# Fitting a minibinder to holo-[acyl-carrier-protein] synthase

The binder covers a mixed surface on bacterial holo-[acyl-carrier-protein] synthase: hydrophobic side chains from neighboring helices, bordered by charged residues and a loop. It is an 88-residue minibinder that meets this surface with two helices.

Target sequence: MIHGIGTDIVKISRIERSLQRTEGFAEKIFVSGEIEYCASKAYPAQHFAANFAMKEAFIKAFGISSAPGMRFHDFALRHYDDGRPFIELGGATKKLFDEKKLKTAHVSISHDTDYAVAFVVIEC

Starting binder: NSSSSSSELNADFLEFIADTAQQDIDYYLRNIDSLSTAELQDALARLAFRRNAILEFAGDNRDSPETREILRSLADAERDIRRALRRR

Modelled complex:
């Protein structure tokens, strides 16, 4: 059964500009593991944009009206050894997710030269 | 000096979050008549999330013209959405 679906599209240049102009920008949004992963890539801005798109898509799929205490650092895009993405939950968001007896938040990422897109489906 | 530098850092981040909020406002207002009652209710909550993020990260810039402008735009959008909900 599906609790919710969310998608978000992020212009990569918008994220890249913020990363270049604002020291500490990444730390306000992303957890250290996400930053390390993205910074290790040939085109870091592309992956940072995908991570941001995931966070926005998750918020949409979860239903923000149900999560007044949600924070950007409460969820992180992680990767299995084969490169497939998954969402790791923590903090108040993890607690609410478990209280609602939700099963899995599935994520898919795509990007081209200009945009990153994330699609999240929350199973219940 | 380092005070000035810190204020500039917060202003740049605030601009990013405000742009994100403005994208939400533009979407909801463009589609206000086609969105369902449930979608409009979720929109109110999402705009509240945007307002809280702006207030959290504004710091010394809370009273800046730019911050006041986006907070006003959020309030106006919320008012329009509430009016649309009352018509349902």
């Amino acid at each position: 059964m599906i609790h919710g679906i969310g998608t978000d599209i992020v212009k990569i240049s918008r994220i890249e500009r913020s990363l270049q102009r604002t020291e500490g920008f990444a730390e306000k949004i992303f957890v250290s593991g996400e930053i390390e992963y993205c910074a290790s890539k040939a085109y870091p801005a592309q992956h940072f944009a995908a991570n941001f798109a995931m966070k926005e898509a998750f918020i949409k799929a979860f239903g923000i009206s149900s999560a007044p205490g949600m924070r950007f650092h409460d969820f992180a895009l992680r990767h299995y050894d084969d490169g497939r993405p998954f969402i790791e939950l923590g903090g108040a968001t993890k607690k609410l997710f478990d209280e609602k007896k939700l099963k899995t938040a599935h994520v898919s990422i795509s990007h081209d030269t200009d945009y990153a897109v994330a699609f999240v489906v929350i199973e219940c | 000096n380092s005070s000035s530098s810190s204020s500039e850092l917060n202003a740049d981040f605030l601009e990013f979050i405000a742009d994100t909020a403005q994208q939400d406002i533009d979407y909801y207002l463009r589609n206000i008549d086609s969105l369902s009652t449930a979608e409009l209710q979720d929109a109110l909550a999402r705009l509240a999330f945007r307002r809280n993020a702006i207030l959290e990260f504004a710091g010394d810039n809370r009273d800046s013209p730019e911050t006041r402008e986006i907070l006003r735009s959020l309030a106006d959008a919320e008012r329009d959405i509430r009016r649309a909900l009352r018509r349902r």

At the outset, binder helix 1 lies against target Arg14, Ile15, Phe25, Ile29 and Phe52. Helix 2 meets target Glu56, Ile59, Lys60 and Phe72, along with Ile64 and Ser65 in the loop.

All structures and binding outcomes here are computed by a model, and none has been measured. Each variant carries two substitutions in the binder and is compared with the parent sequence, the best design up to that point.

## The helical face and its borders

We begin with aspartate 19 to glutamine and alanine 45 to leucine. Asp19 grazes target Arg14, and Ala45 rests on target Ile64 and Ser65. The variant ranks about level, so the parent stays. Gln19 hydrogen-bonds to Arg14, while Leu45 keeps Ile64 and makes a backbone hydrogen bond with target Ser66. These gains may be offset as binder Phe16 loses target Ile29 and binder Phe49 loses Ile64.

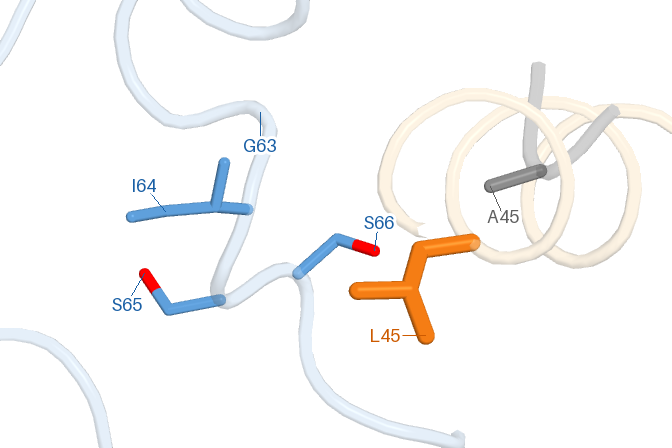
Alanine 45 to leucine beside target Ile64, Ser65 and Ser66, with the old side chain gray, the new one orange and target residues blue. Each close-up shows one of several predicted models, with close polar atoms joined by dashes; the text counts only contacts that most of the models share.

Next come phenylalanine 16 to valine and phenylalanine 49 to tyrosine. Phe16 lies against target Arg14, Ile15, Phe25, Ile29 and Phe52, with a backbone hydrogen bond to Arg14; Phe49 contacts target Ile59, Ile64 and Phe72. The pair is predicted to be harmful and is dropped. No reliable binding arrangement emerges. Valine may underfill its site, or tyrosine may bury an unpaired hydroxyl.

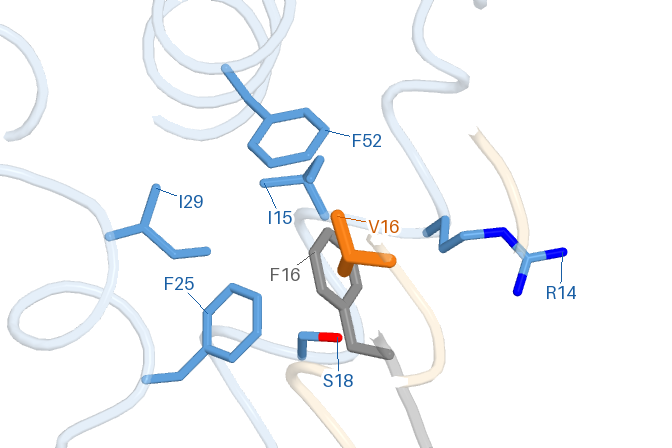
Phenylalanine 16 to valine among target Arg14, Ile15, Phe25, Ile29 and Phe52.

Glutamine 23 to methionine is paired with arginine 50 to valine. Gln23 only brushes target Arg14, whereas Arg50 forms a salt bridge with target Glu56. This variant comes out behind in the prediction, and its placement is uncertain. Valine offers the carboxylate no polar partner, a plausible cost.

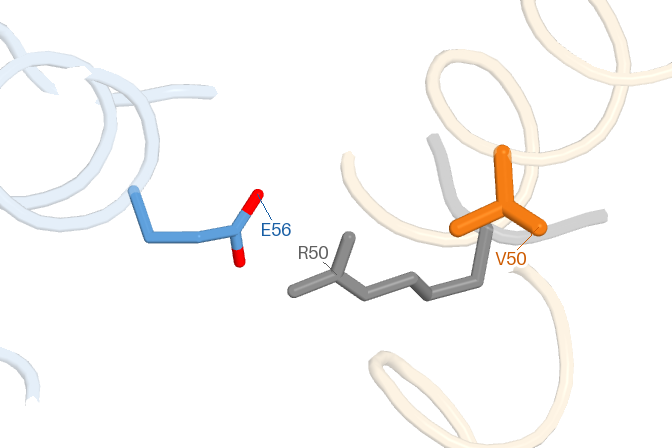
Arginine 50 to valine near target Glu56.

Arginine 50 to proline alters the same salt bridge, alongside phenylalanine 57 to arginine, where the ring lightly touches target Lys28. The result ranks worse, with no dependable model of the complex. Proline could disrupt helix 2, and Arg57 could repel Lys28.

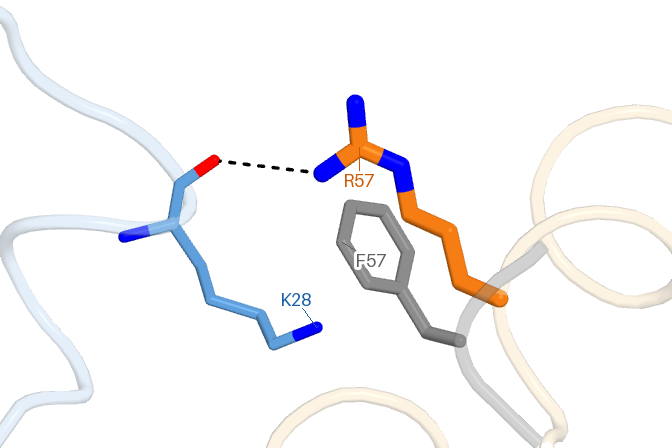
Phenylalanine 57 to arginine near target Lys28.

Consider threonine 20 to glutamate with arginine 46 to glutamine. Thr20 hydrogen-bonds to target Arg14; Arg46 pairs with target Glu56 while lying against the like-charged target Lys60. We expect a weaker binder and keep the parent. The binder finds no settled position, perhaps because both substitutions make it more negative near Glu56.

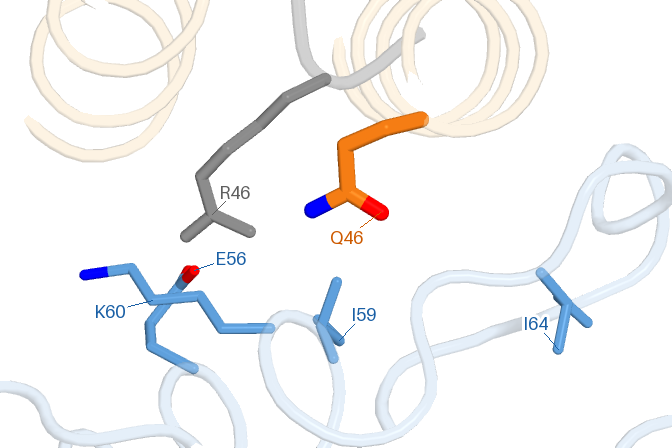
Arginine 46 to glutamine beside target Glu56, Ile59, Lys60 and Ile64.

## The aromatic contacts

Phenylalanine 16 to glutamine changes the ring that reaches target Phe25 and Phe52. It comes with aspartate 42 to phenylalanine, at a position skimming target Gly63, Ile64 and Ser65. The combination is computed to be unfavorable and gives no trustworthy complex. A polar amide probably suits the hydrophobic site poorly, though bulk at 42 may also matter.

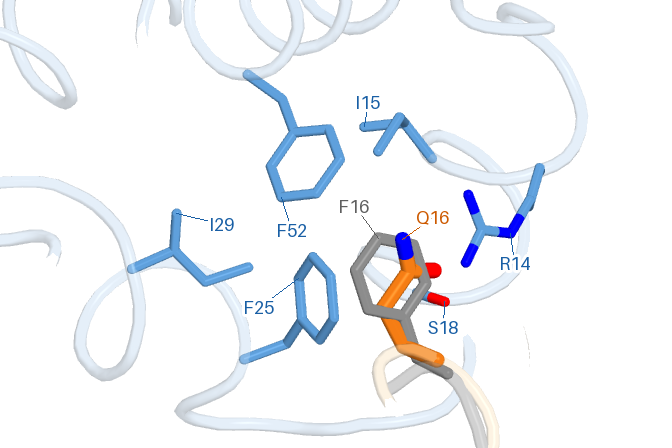
Phenylalanine 16 to glutamine, with the variant laid onto the earlier design's pose, among target Arg14, Ile15, Phe25, Ile29 and Phe52.

Phenylalanine 16 to tyrosine and phenylalanine 49 to isoleucine revisit the rings on target Phe52 and Phe72, respectively. This variant ranks below the parent and cannot be placed with confidence. Both substitutions look conservative, but one adds a hydroxyl among nonpolar groups and the other trades a flat ring for a branched chain. Either could spoil the fit.

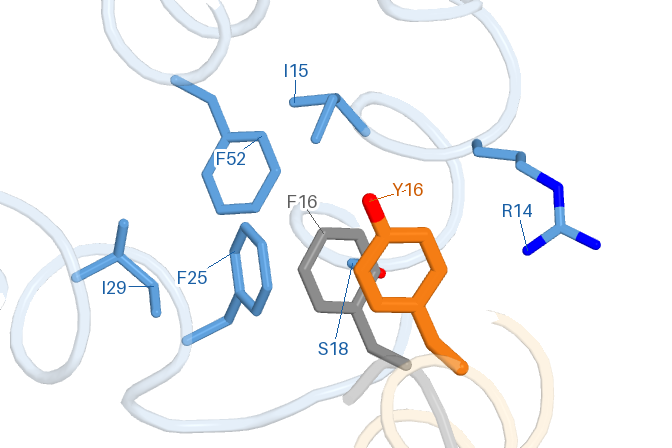
Phenylalanine 16 to tyrosine among target Arg14, Ile15, Phe25, Ile29 and Phe52.

Phenylalanine 13 to tyrosine changes a ring resting on target Phe25, Lys28 and Ile29, and is joined by phenylalanine 49 to valine, facing target Ile59 and Phe72. The prediction puts it behind, so the starting sequence remains the parent. The binding geometry is unresolved. Valine probably falls short of the surface Phe49 covers, although Tyr13 may contribute.

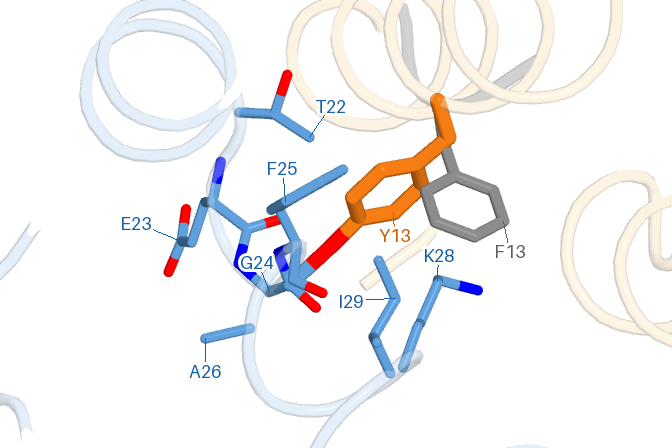
Phenylalanine 13 to tyrosine near target Thr22, Phe25, Lys28 and Ile29.

## Helix 2 along the target loop

Now take alanine 45 to glycine and alanine 48 to glutamate. Ala45 sits on target Ile64 and Ser65, while Ala48 has no consistent partner. The variant comes out far ahead in the prediction and becomes the parent sequence. Gly45 forms a backbone-to-backbone hydrogen bond with Ser65. Glu48 lies along target Ser66 and Ala67 and hydrogen-bonds to the Ala67 backbone.

Losing the methyl group may let the loop approach while glutamate secures it, but we cannot divide the credit. The gain comes even though binder Arg46 loses its bridge to target Glu56 and binder Phe49 leaves target Ile64.

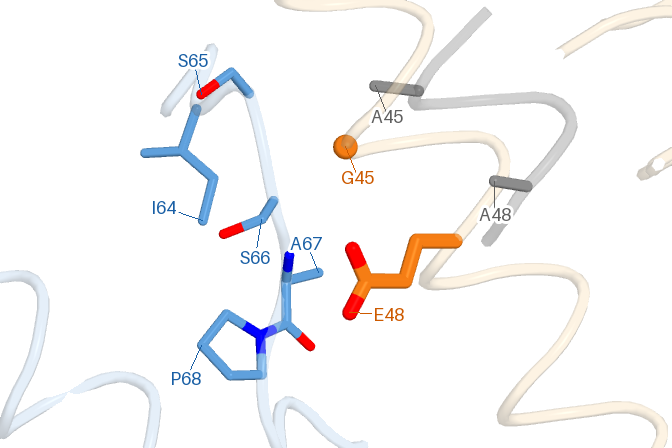
Alanine 45 to glycine and alanine 48 to glutamate along target Ile64, Ser65, Ser66, Ala67 and Pro68.

Glycine 45 to methionine alters the residue bonded to target Ser65, while glutamate 56 to arginine changes the binder's own Glu56, which forms a salt bridge with target Arg71. A far weaker binder is expected, and the parent stands. No convincing complex forms. The reversed charge probably repels Arg71. Methionine may crowd the loop, although leucine was tolerated here in the starting background.

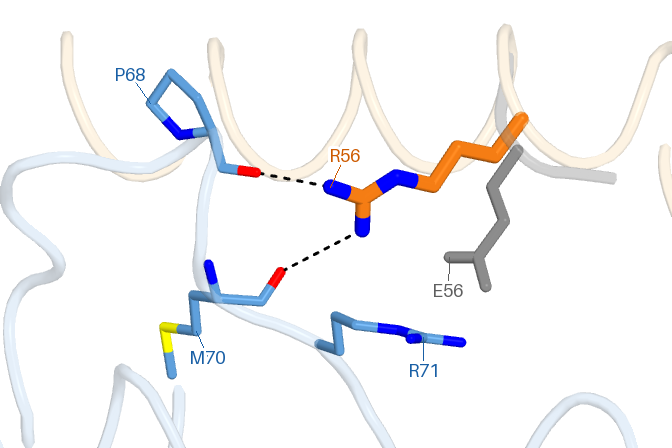
Binder glutamate 56 to arginine near target Pro68, Met70 and Arg71.

Aspartate 19 to asparagine, at the fringe of target Arg14, accompanies glutamate 48 to tyrosine, on target Ser66 and Ala67. The pair ranks worse and is set aside. Asn19 still only grazes Arg14. Tyr48 touches Ala67 but loses Ser66 and the backbone hydrogen bond, which is the likelier cost.

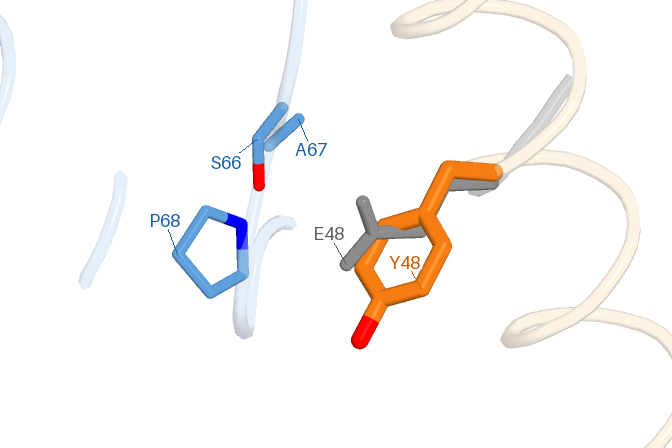
Glutamate 48 to tyrosine beside target Ser66, Ala67 and Pro68.

Threonine 20 to valine changes the hydrogen-bond partner of target Arg14. With it comes phenylalanine 49 to leucine, whose ring in this parent contacts target Ile59, Met70, Arg71, Phe72 and Phe75. The variant falls far behind in the prediction, with no reliable placement. Leucine may be unable to fill so broad a pocket, and valine also lacks threonine's hydroxyl.

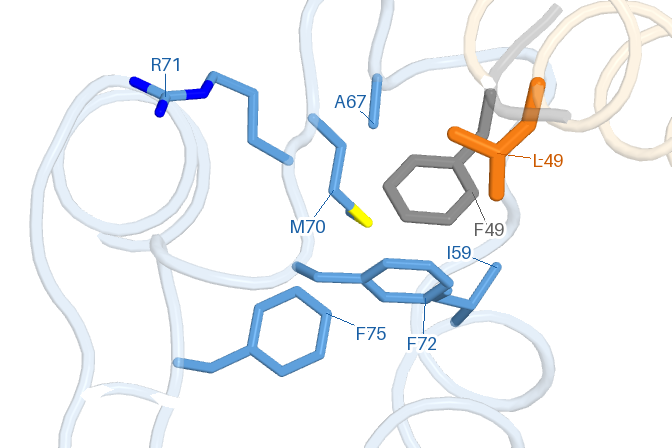
Phenylalanine 49 to leucine among target Ile59, Ala67, Met70, Arg71, Phe72 and Phe75.

## The edges and the polar center

Aspartate 42 to asparagine and phenylalanine 57 to methionine affect residues lying on target Gly63 and Lys28, respectively. They are predicted to be helpful, and both enter the parent sequence. Asn42 keeps Gly63. Met57 keeps Lys28 and also reaches target Phe72, as binder Ala53 now does. The flexible methionine may allow closer packing, though removing the charge at 42 could also help.

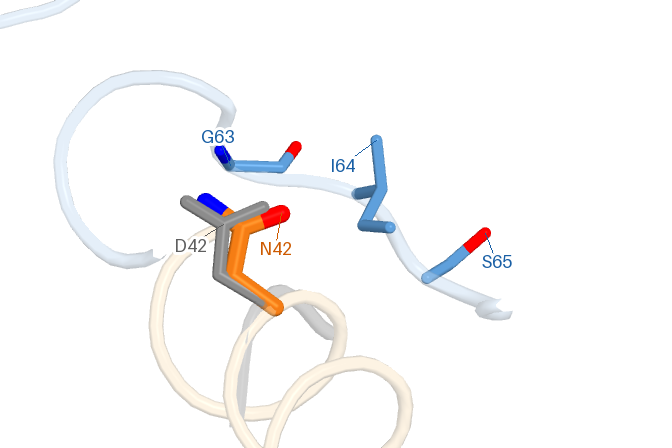
Aspartate 42 to asparagine beside target Gly63, Ile64 and Ser65.

We turn to aspartate 12 to proline and arginine 50 to histidine. Asp12 bridges to target Arg21 and touches target Thr22; Arg50 bridges to target Glu56. The variant ranks better and is carried forward. Both salt bridges disappear: Pro12 merely brushes Thr22, and His50 hydrogen-bonds to Glu56.

Binder Ile17 and Thr20 now reach target Phe52, so helix 1 may seat better, with proline tolerated near its start. However, binder Leu9 loses target Thr22 and Glu23, binder Arg46 loses target Ile59, and binder Asp24 nears the like-charged target Glu56. The contacts alone do not clearly explain the gain.

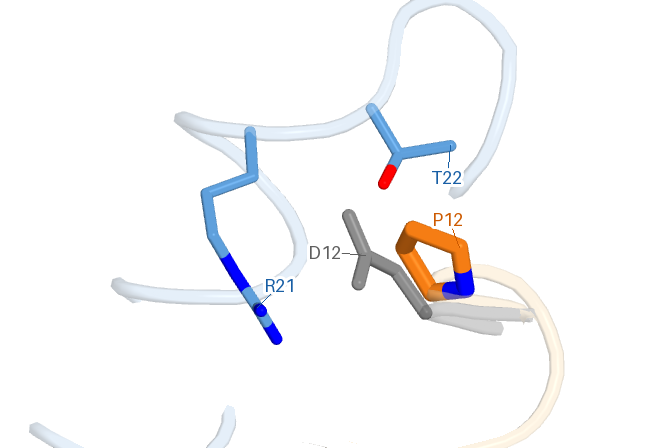
Aspartate 12 to proline near target Arg21 and Thr22.

## Side-chain reach across both helices

Isoleucine 17 to leucine is combined with glutamate 56 to aspartate. Ile17 nestles against target Ile29, Phe52 and Phe72, and binder Glu56 pairs with target Arg71. This is computed to be strongly unfavorable, leaving the parent in place. Leu17 hardly reaches Phe72, and Asp56 loses the bridge and just skims target Lys28. Binder Thr20 leaves Phe52, and binder Gly45 and Glu48 lose their hydrogen bonds to the loop. Small changes in shape and length seem to shift the whole binder.

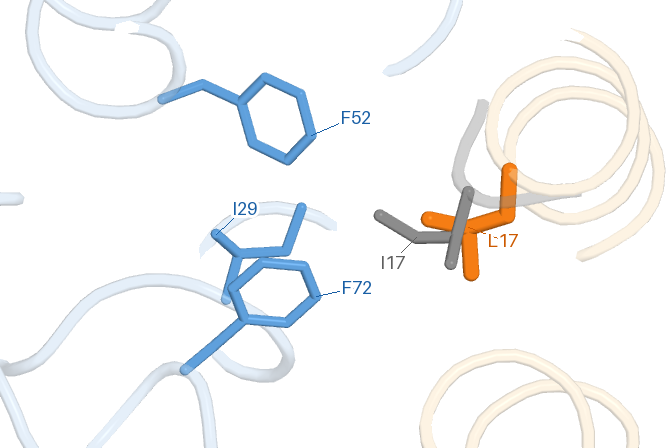
Isoleucine 17 to leucine among target Ile29, Phe52 and Phe72.

Isoleucine 17 to valine and glutamate 48 to aspartate each remove one carbon, from residues touching the target's Phe52 patch and Ala67 backbone, respectively. The variant ranks far worse and is discarded. Val17 has no stable contact, and Asp48 only brushes target Pro68 and Gly69. Both are probably too short for their former partners.

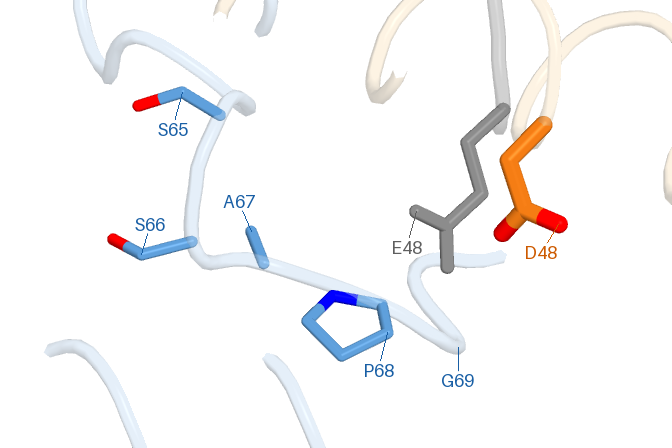
Glutamate 48 to aspartate along target Ser66, Ala67, Pro68 and Gly69.

Threonine 20 to valine returns, now with glutamine 41 to arginine. Thr20 bonds to target Arg14 and touches target Phe52; Gln41 skims target Ile64 and Ser65. The pair is predicted to be harmless but brings no gain, so the parent stays. Val20 keeps Phe52, and Arg41 remains peripheral. The hydrogen bonds to Arg14 from binder positions 20 and 16 are lost, and so appear dispensable here. This points toward Leu49 as the problem in the earlier Val20 variant, although the parents differ.

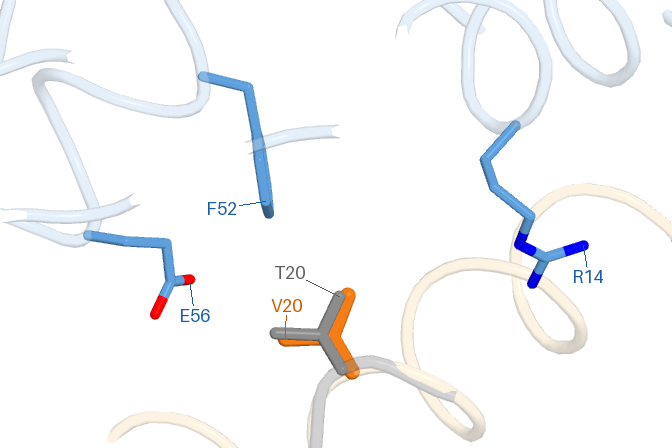
Threonine 20 to valine near target Arg14, Phe52 and Glu56.

Asparagine 42 to histidine and glutamate 48 to phenylalanine change the residues on target Gly63 and on target Ser66 and Ala67. We expect a much weaker binder and retain the parent. The model cannot settle on a complex. Phenylalanine cannot make glutamate's hydrogen bond, and histidine may crowd the loop.

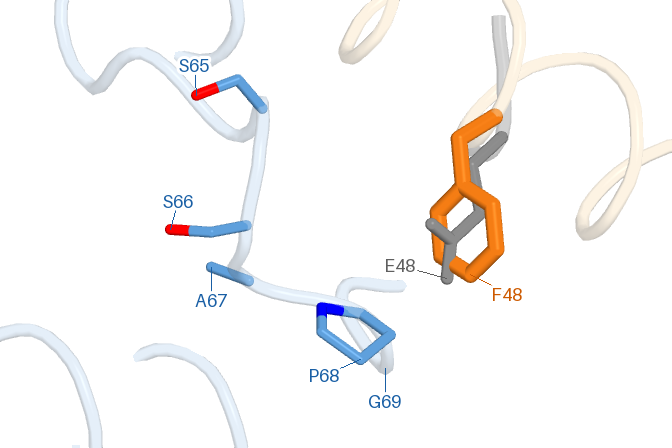
Glutamate 48 to phenylalanine along target Ser65, Ser66, Ala67 and Pro68.

## The interface as a whole

The best design carries Pro12, Asn42, Gly45, Glu48, His50 and Met57. It ranks far better than the start, with a confidently predicted interface.

Final binder: NSSSSSSELNAPFLEFIADTAQQDIDYYLRNIDSLSTAELQNALGRLEFHRNAILEMAGDNRDSPETREILRSLADAERDIRRALRRR

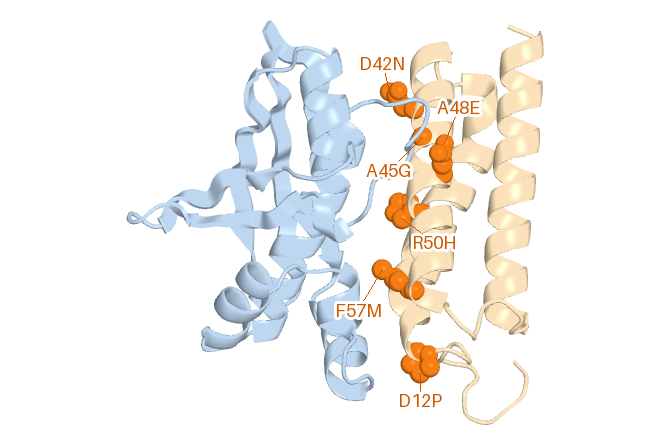
The final complex, with the target pale blue, the binder pale orange and side chains that differ from the start as orange spheres.

Because substitutions came in pairs, preferences at single positions remain inferences. The predictions favor a closely fitted hydrophobic core: binder Phe16 on target Phe25 and Phe52, binder Ile17 on target Ile29, Phe52 and Phe72, and binder Phe49 in the pocket around target Ile59 and Phe72. Binder Phe13 and Met57 extend this packing toward target Lys28.

Along the target loop, they favor binder Gly45 against the Ser65 backbone, with binder Glu48 long enough to bond to the Ala67 backbone. They also favor a glutamate at binder position 56 for target Arg71, and polar partners for target Glu56, here binder His50 and Arg46, whose salt bridge is present in the final model. Binder positions 19, 20 and 41 appear more forgiving.

The predictions argue against smaller, reshaped or more polar side chains in the core, aromatic or shorter residues at 48, valine or proline at 50, and a shorter or positive side chain facing target Arg71.